# Substitutions in an antibody Fv against a DUF86 domain-containing protein

The target is a DUF86 domain-containing protein from Caudoviricetes.

Target sequence: MNNQEIAEIIEKAHDVMVERGRTTGELIDPDTCKVCLLGAIGVAGIGEEELKKTHYDEFYAGGKLRPVVKELVKDLPDAKLQAMSWGRLREYLDHTDLYDFNDNYADTWDVLDLFKRTANRLKDAA

Starting Fv, numbered sequentially along each chain: VH: QVQLVQSGAEVKKPGASVKVSCKASGYDFARSHIHWVRQAPGQGLEWMGIIYPDGRIKKYNEKFKGKATMTSDTSASTAYMELSSLRSDDTAVYYCARQDKGEENILWYWGQGTTVTVSS VL: DIVMTQSPSTLSASVGDRVTITCKASQSVEDELAWYQQKPGKAPKLLISDASTLQSGVPSRFSGSGSGTEFTLTISSLQPDDFATYFCQQETEYPYTFGQGTKLEIK

Co-folded model of the target and the binder:
């Protein structure tokens, strides 16, 4: 998966979250259809039906969405990361750090900002 | 110092279930995955799955779906593996392990193992 | 699933020998390969991560090399403590998979 393909997934995820709203604790809220950070990425990258079937599987190493996860963790805000990670290197962060960021360290603006900054960085590098 | 202390050996009959515990200390349990690995007598190692302590974020090896259930209790800093409908070929040592990708390179901390013996 | 194949399955050697154990992956694992030592009744001990990174406290006589699909573990001068079973493991994708093991025995 190249930089352009990853950026397109993230841009679509941004739009999914704007349209549906943000939730915590779940990929997709079954009552409201709101998405968390990873839920938005899942809907955009593999579609809602596949996401419901596979849950978190595609975010783990070797999964289809892992390349997207690895780009997003690079752009987590330094101030938030200091509170979250106990000084772990960004190269070792994974989807659980994005989960924690969404649920405990971010509001909706922070997540949408992360999507925009990461997508723009990837398009500039492409 | 990081320690993973597992529950004691179990002897079970076919058809029973067993729940192996893995109590963590020396790190923030809530922020790190626990892996489960088994080793049948005289055999190599098989990765069974990974669980994040919130209990929702996990992935099983397809081979063990339906056999194994991973859970966690963050208030007790303890991860669990439950094995159902035990058969004699479930006889193995079951390990929990923590992979720490922190400030240094990759570090692995292993529990001492829990021997589960299934015999009729 | 990525199949990890070790050779040899059993290796007989003497104290002071140089030995090499090979691990082959069924597809590229880049450098995401670990080597473990295991003694009877004990949990595996990590020796090498990322194909070549020696873990803290592991003697410098152990070294790892390779990338992609072929990897080697080398012990430059065997010591009595080195007689054990050695496993490789890929960490590039789940399920993580292990080689079948190489038992290193005293000659």
């Amino acid at each position: 998966m190249n930089n352009q393909e990853i950026a397109e997934i993230i841009e679509k995820a941004h739009d999914v979250m704007v349209e549906r709203g943000r939730t915590t604790g779940e990929l997709i809220d079954p009552d409201t259809c709101k998405v968390c950070l990873l839920g938005a990425i899942g809907v955009a990258g593999i579609g809602e039906e596949e996401l419901k079937k596979t849950h978190y599987d595609e975010f783990y190493a070797g999964g289809k969405l892992r390349p997207v996860v690895k780009e997003l963790v690079k752009d987590l805000p330094d101030a938030k990361l200091q509170a979250m990670s106990w000084g772990r290197l960004r190269e070792y962060l994974d989807h659980t750090d994005l989960y924690d960021f969404n649920d405990n360290y971010a509001d909706t603006w922070d997540v949408l900002d992360l999507f925009k900054r990461t997508a723009n960085r990837l398009k500039d590098a492409a | 110092q990081v320690q993973l202390v597992q529950s004691g050996a179990e002897v079970k009959k076919p058809g029973a279930s067993v729940k192996v515990s893995c109590k963590a200390s020396g790190y923030d349990f809530a922020r790190s995955h626990i892996h489960w690995v088994r080793q049948a007598p005289g055999q190599g190692l098989e990765w069974m799955g990974i669980i994040y302590p919130d209990g929702r974020i996990k992935k099983y090896n397809e081979k063990f779906k339906g056999k194994a259930t991973m859970t966690s209790d963050t208030s007790a800093s303890t991860a669990y593996m439950e094995l159902s409908s035990l058969r004699s070929d479930d006889t193995a040592v079951y390990y929990c392990a923590r992979q720490d990708k922190g400030e240094e390179n990759i570090l692995w901390y292993w529990g001492q193992g829990t021997t589960v013996t299934v015999s009729s | 699933d990525i199949v990890m194949t070790q050779s040899p399955s059993t290796l007989s050697a003497s104290v002071g020998d140089r030995v090499t154990i090979t691990c082959k992956a069924s597809q590229s694992v880049e450098d995401e390969l670990a080597w473990y030592q295991q003694k009877p009744g004990k949990a595996p001990k990590l020796l090498i991560s990322d194909a070549s990174t020696l873990q803290s406290g592991v003697p410098s006589r152990f070294s790892g090399s390779g990338s992609g699909t072929e990897f080697t573990l080398t012990i430059s001068s065997l010591q009595p403590d080195d007689f054990a079973t050695y496993f490789c493991q890929q960490e590039t994708e789940y399920p993580y998979t292990f080689g079948q093991g190489t038992k290193l025995e005293i000659k």

All structures and binding changes here are computed, with outcomes judged by how a structure predictor scores the interface and not by experiment.

1. Heavy-chain I57D ranks level with the starting design, which remains the incumbent. In CDR-H2, the isoleucine rests against target Y56, Y60, T96 and Y99. Aspartate keeps contact with the tyrosines and hydrogen-bonds to target Y60, H95 and Y99, but heavy-chain H33 lets go of target Y60, and heavy-chain D54 loses its hydrogen bond to target Y99. The gains and losses may cancel.

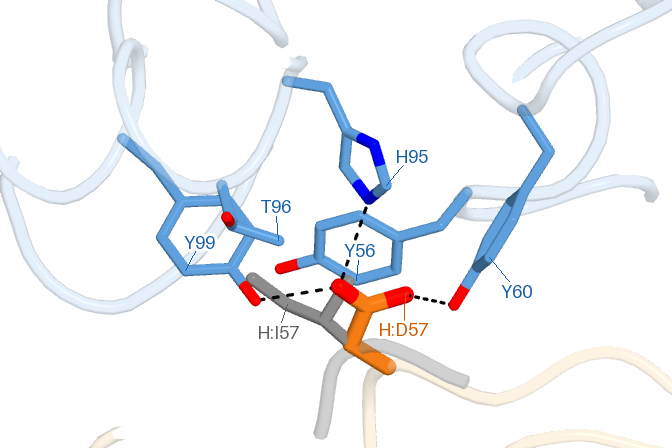
Heavy-chain I57D beside target Y56, Y60, H95, T96 and Y99, with the old side chain gray, the new one orange and target residues blue. Here and below, any dashes link polar atoms that lie close in one sampled model; the description keeps to bonds found in a majority of the models.

2. Heavy-chain R31M is expected to be a far weaker binder than the incumbent. This CDR-H1 arginine forms a salt bridge with target D100 and hydrogen-bonds to target Y105 and the backbone of target M84. The mutant cannot be placed reliably on the target. Methionine is long but has no charge or side-chain hydrogen-bond donor, which probably explains the loss.

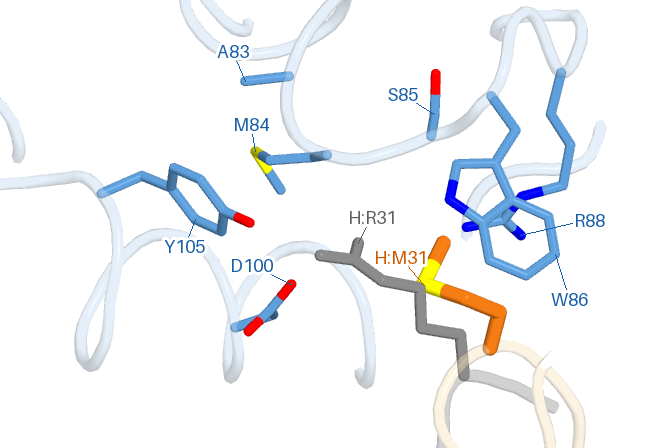
Heavy-chain R31M, laid onto the earlier design's pose, near target M84, D100 and Y105.

3. With heavy-chain H33D, predicted affinity increases, and this mutant becomes the incumbent. The CDR-H1 histidine hydrogen-bonds to target Y60 and lies against target Y60 and T96. Aspartate gives up those contacts and sits near target D94, where like charges would normally repel. The contacts do not explain the gain.

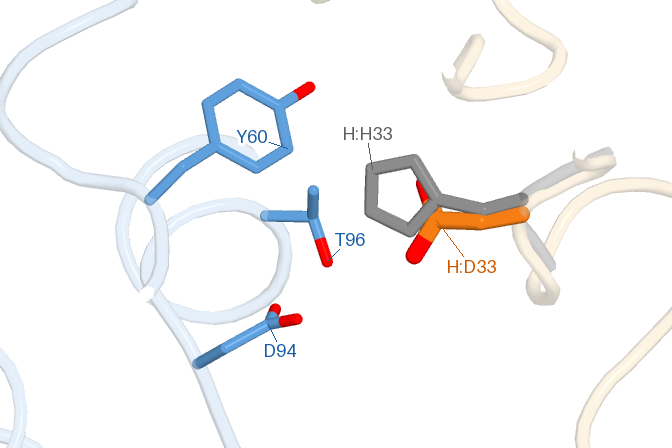
Heavy-chain H33D with target Y60, D94 and T96.

4. Light-chain E93R ranks worse than the incumbent. The glutamate, in CDR-L3, only grazes target loop residues A61 and G62, whereas arginine settles against G62. The closer contact brings no benefit, so the cost may lie in the changed charge or the added bulk.

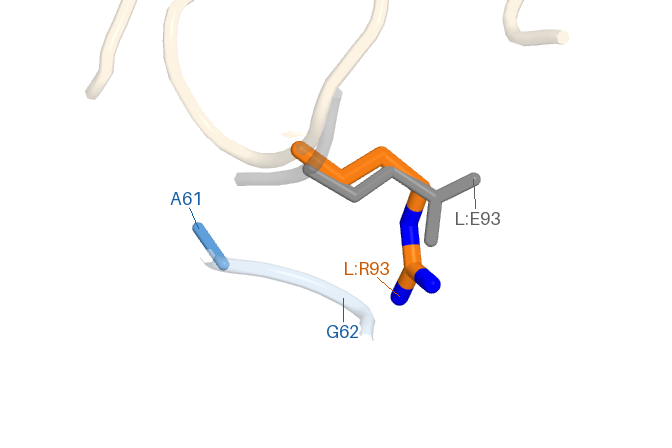
Light-chain E93R beside target A61 and G62.

5. Light-chain E93H comes out behind in the prediction. Histidine, like arginine, replaces a glancing touch with fuller contact at target G62. Since histidine is usually neutral, losing the carboxylate or crowding the loop fits both results better than adding positive charge does.

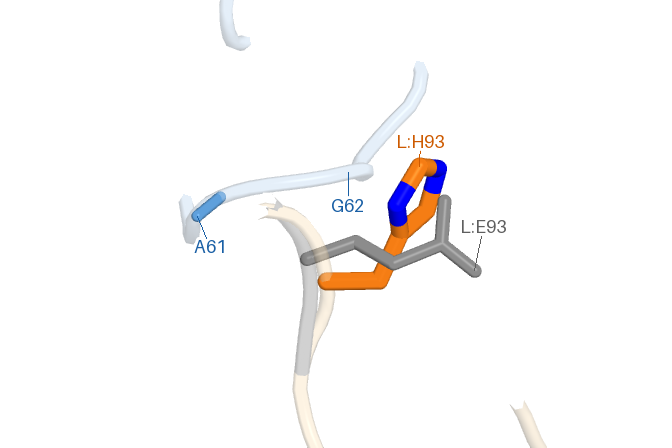
Light-chain E93H beside target A61 and G62.

6. Heavy-chain I57Y is far inferior by the score. Isoleucine fits among target Y56, Y60, T96 and Y99, while the tyrosine mutant yields no trustworthy binding arrangement. An aromatic ring might seem a natural partner for these tyrosines, but the space between them is probably too tight.

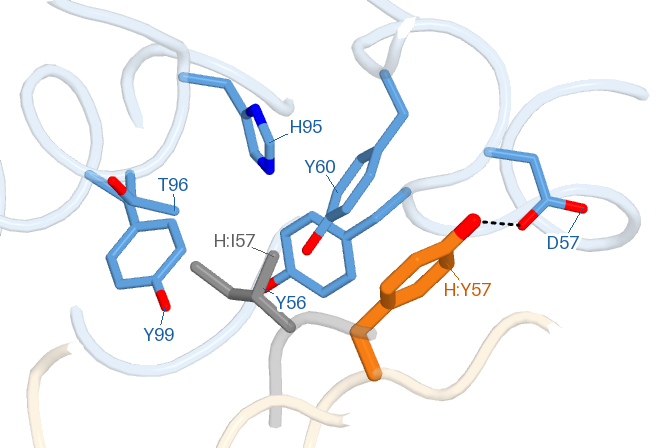
Heavy-chain I57Y among target Y56, Y60, T96 and Y99.

7. For heavy-chain R56S + light-chain Y94F, predicted affinity decreases sharply. In the incumbent, the CDR-H2 arginine reaches target G25 and hydrogen-bonds to its backbone. The CDR-L3 tyrosine leans on target Y60 and A61, with a backbone-to-backbone hydrogen bond to A61. Serine lacks arginine's reach, and phenylalanine lacks tyrosine's hydroxyl. The mutant's placement is uncertain, and neither substitution can be blamed alone.

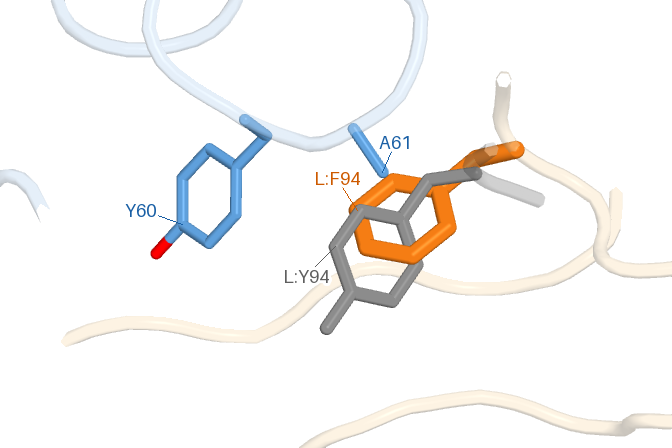
Light-chain Y94F with target Y60 and A61.

8. Heavy-chain I106L leaves predicted affinity about the same, and the incumbent stays. The CDR-H3 isoleucine touches target Y92, whereas leucine, equal in size but branched differently, makes no persistent contact. This hydrophobic contact appears to be dispensable.

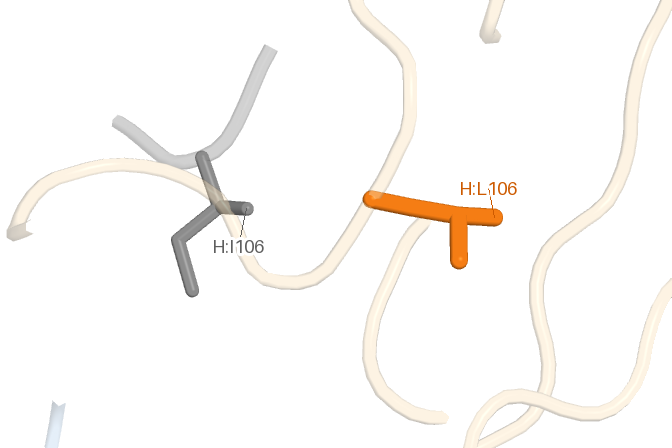
Heavy-chain I106L, with the old binder laid onto the new pose and no target residue near enough to draw.

9. Heavy-chain D28T roughly ties with the incumbent by the score and is not kept. Neither aspartate nor threonine at this CDR-H1 position engages the target consistently, which may be why removing the negative charge matters so little.

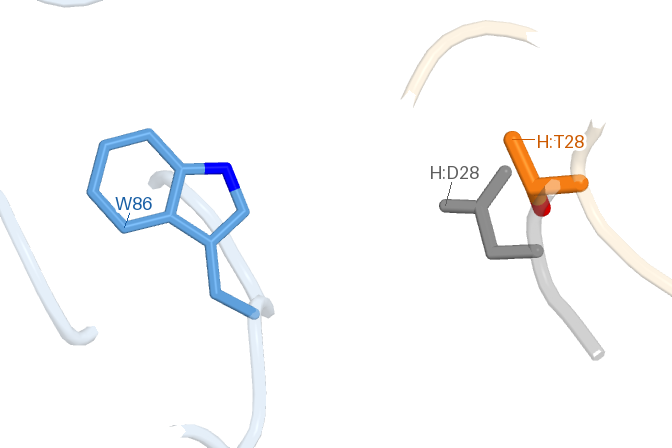
Heavy-chain D28T with target W86.

10. Heavy-chain D54W ranks far worse. The CDR-H2 aspartate lies against Y99, on a target helix, and hydrogen-bonds to it. With tryptophan, no dependable complex is predicted. The large ring cannot accept a hydrogen bond as a carboxylate does, and it may also crowd the helix.

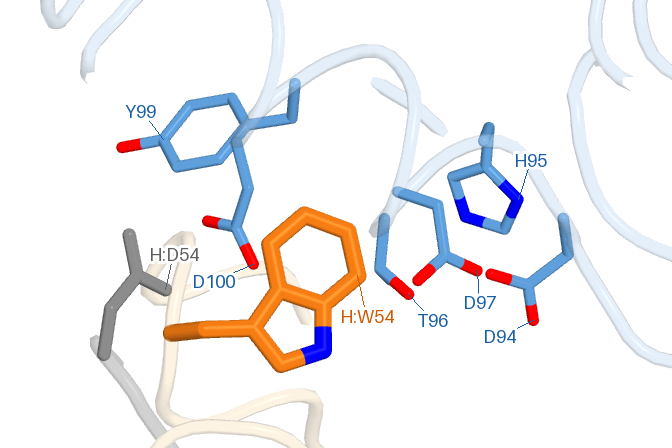
Heavy-chain D54W, laid onto the earlier design's pose, near target T96, Y99 and D100.

11. Heavy-chain N105G + light-chain T92E comes out ahead in the prediction, and both substitutions join the incumbent. In CDR-H3, asparagine has no lasting target contact, while glycine brushes target Y92. In CDR-L3, threonine skims target A61, and glutamate skims both A61 and G62. Such faint contacts explain little. Glycine may let its loop adjust, or the added charge may help, but the two effects cannot be separated.

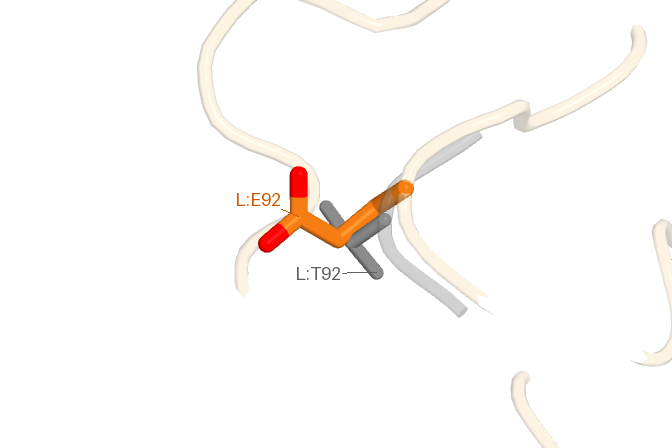
Light-chain T92E, with no target residue close enough to draw.

12. Heavy-chain P53G is superior by the score and is carried forward. Neither residue at this CDR-H2 position holds a contact with the target. Nearby, however, heavy-chain Y52 now meets target Y99, while the backbone of heavy-chain K58 loses a hydrogen bond to target Y60. Replacing rigid proline with flexible glycine plausibly helps the loop settle against the target helix.

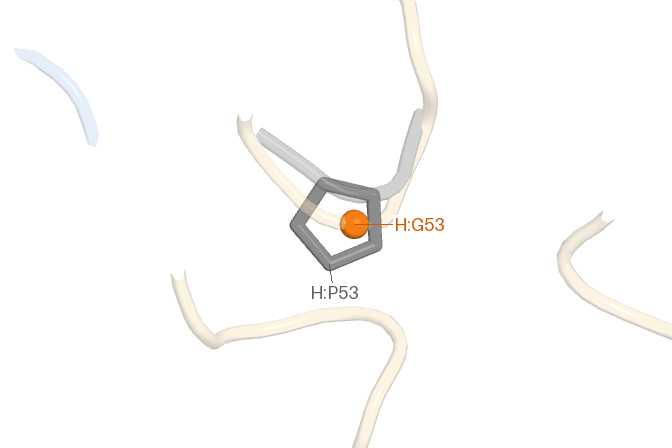
Heavy-chain P53G, with no target residue within drawing range.

13. Heavy-chain I57W + K59E falls far behind the incumbent in the prediction. The isoleucine occupies the target's tyrosine cluster, and the nearby CDR-H2 lysine lies along target D57 and Y60. The mutant has no reliable bound position. Tryptophan may overfill the cluster, and glutamate may repel target D57, but their shares of the loss are unknown.

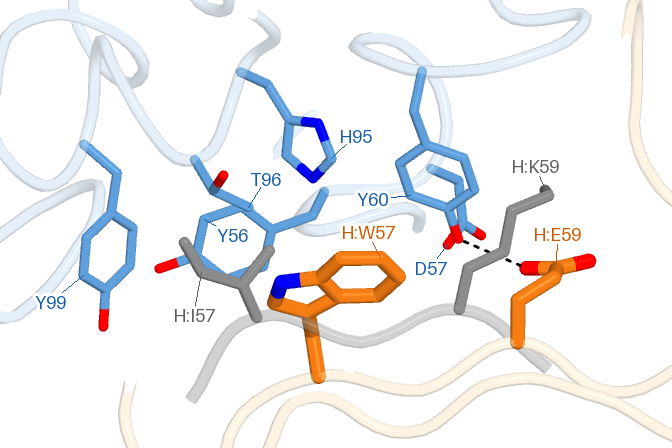
Heavy-chain I57W + K59E with target Y56, D57, Y60, T96 and Y99.

14. Heavy-chain I57V is expected to bind about as well as the incumbent, which is retained. Valine, one carbon smaller, still meets target Y56, Y60 and Y99 but no longer reaches T96. Heavy-chain R56 gains contact with target Y99, and the heavy-chain K58 backbone regains its hydrogen bond to target Y60, perhaps compensating.

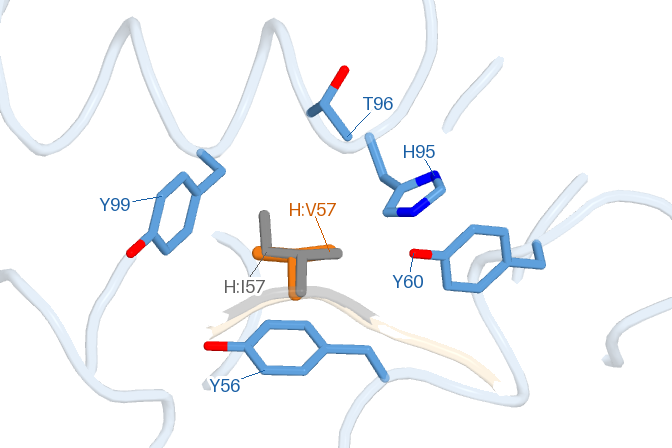
Heavy-chain I57V among target Y56, Y60, H95, T96 and Y99.

15. With heavy-chain R31K + I57T, predicted affinity is essentially unchanged, so neither substitution is kept. Lysine preserves the salt bridge to target D100 and hydrogen-bonds to the backbone of target M84, but loses arginine's contacts with target Y105. Threonine stays against target Y56 and Y99, leaves T96, and hydrogen-bonds to target Y60 and H95. Among other shifts, heavy-chain R56 gains a salt bridge to target D103, and heavy-chain K59 parts from target D57. Set beside heavy-chain R31M, this suggests that positive charge matters at position 31, although the paired substitutions could offset each other.

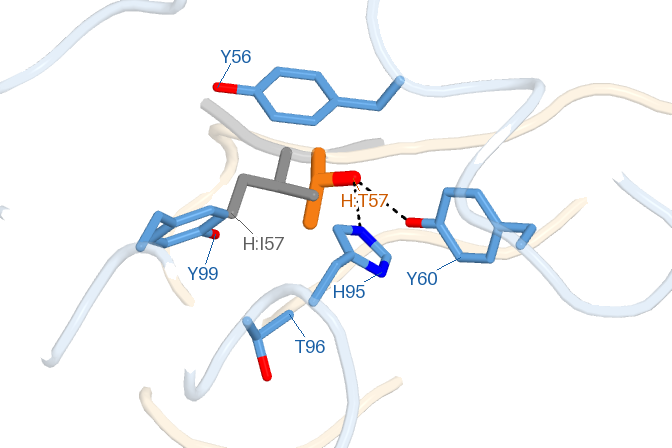
Heavy-chain I57T among target Y56, Y60, H95, T96 and Y99.

16. Heavy-chain R31S + light-chain Y94L is expected to be a much weaker binder. Serine keeps none of arginine's contacts with target D100 and Y105. Leucine still touches target Y60 and retains the backbone hydrogen bond to target A61, but no longer rests against A61. Elsewhere, heavy-chain Y52 and D54 lose their packing against target Y99, and heavy-chain K101 leaves target Y92. A new salt bridge from heavy-chain E104 to target R66 does not rescue the mutant. The lost arginine is a likely cause, though leucine may contribute.

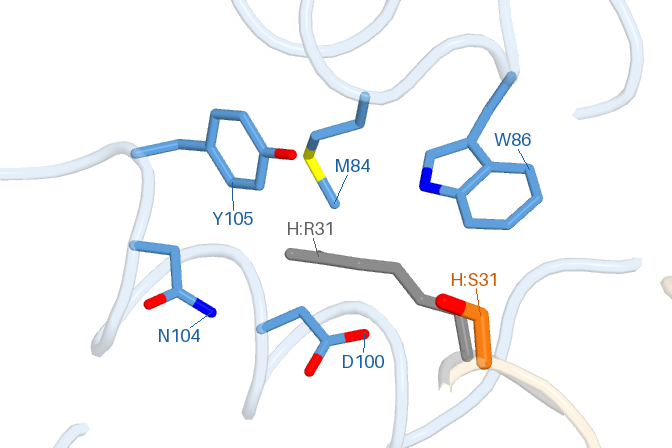
Heavy-chain R31S near target M84, W86, D100 and Y105.

17. Heavy-chain D33K ranks far worse than the incumbent. The aspartate sits close to target D94, so lysine might seem to offer a salt bridge, yet no convincing complex emerges. Aspartate outranks both histidine and lysine here, which hints that a short side chain matters more than pairing charges.

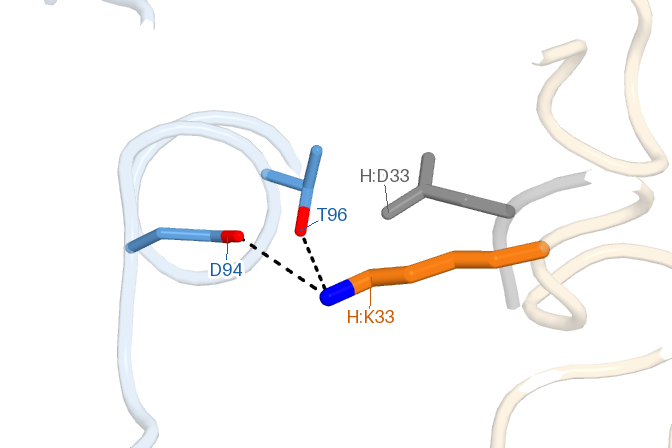
Heavy-chain D33K with target D94 and T96.

The best design overall is mutant 12, which carries heavy-chain H33D + P53G + N105G and light-chain T92E. It ranks far better than the start, and its interface is predicted with confidence.

Final sequence: VH: QVQLVQSGAEVKKPGASVKVSCKASGYDFARSDIHWVRQAPGQGLEWMGIIYGDGRIKKYNEKFKGKATMTSDTSASTAYMELSSLRSDDTAVYYCARQDKGEEGILWYWGQGTTVTVSS VL: DIVMTQSPSTLSASVGDRVTITCKASQSVEDELAWYQQKPGKAPKLLISDASTLQSGVPSRFSGSGSGTEFTLTISSLQPDDFATYFCQQEEEYPYTFGQGTKLEIK

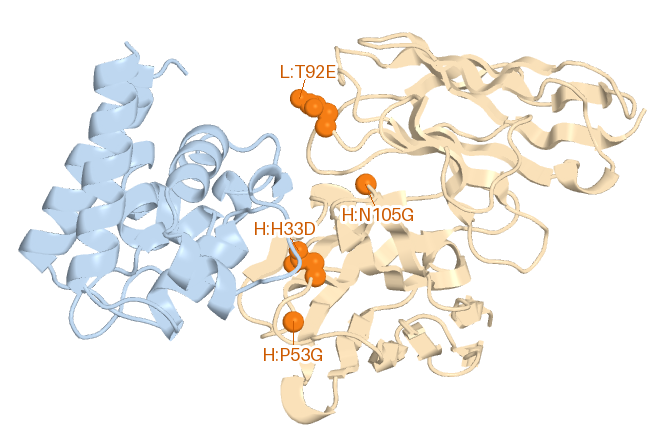
The final complex, with the target pale blue, the binder pale orange and the side chains that differ from the start as orange spheres.

The predictions favor a binder that covers the target's tyrosine cluster while pairing a positive side chain with target D100. Heavy-chain position 31 supplies that charge with arginine, and lysine is tolerated alongside heavy-chain I57T. Heavy-chain position 57 suits a compact residue among target Y56, Y60 and Y99, with isoleucine, valine and aspartate ranking alike. Around it, the favored design keeps heavy-chain Y52 and D54 against target Y99, heavy-chain R56 at target G25, heavy-chain K59 beside target D57, and light-chain Y94 on target Y60 and A61. Of these supporting residues, only heavy-chain D54 is tested alone.

The predictions also favor aspartate at heavy-chain 33, glycine at heavy-chain 53, glutamate at light-chain 93, and heavy-chain G105 together with light-chain E92. They argue against an uncharged residue at heavy-chain 31, large rings at heavy-chain 54 or 57, lysine at heavy-chain 33, and arginine or histidine at light-chain 93.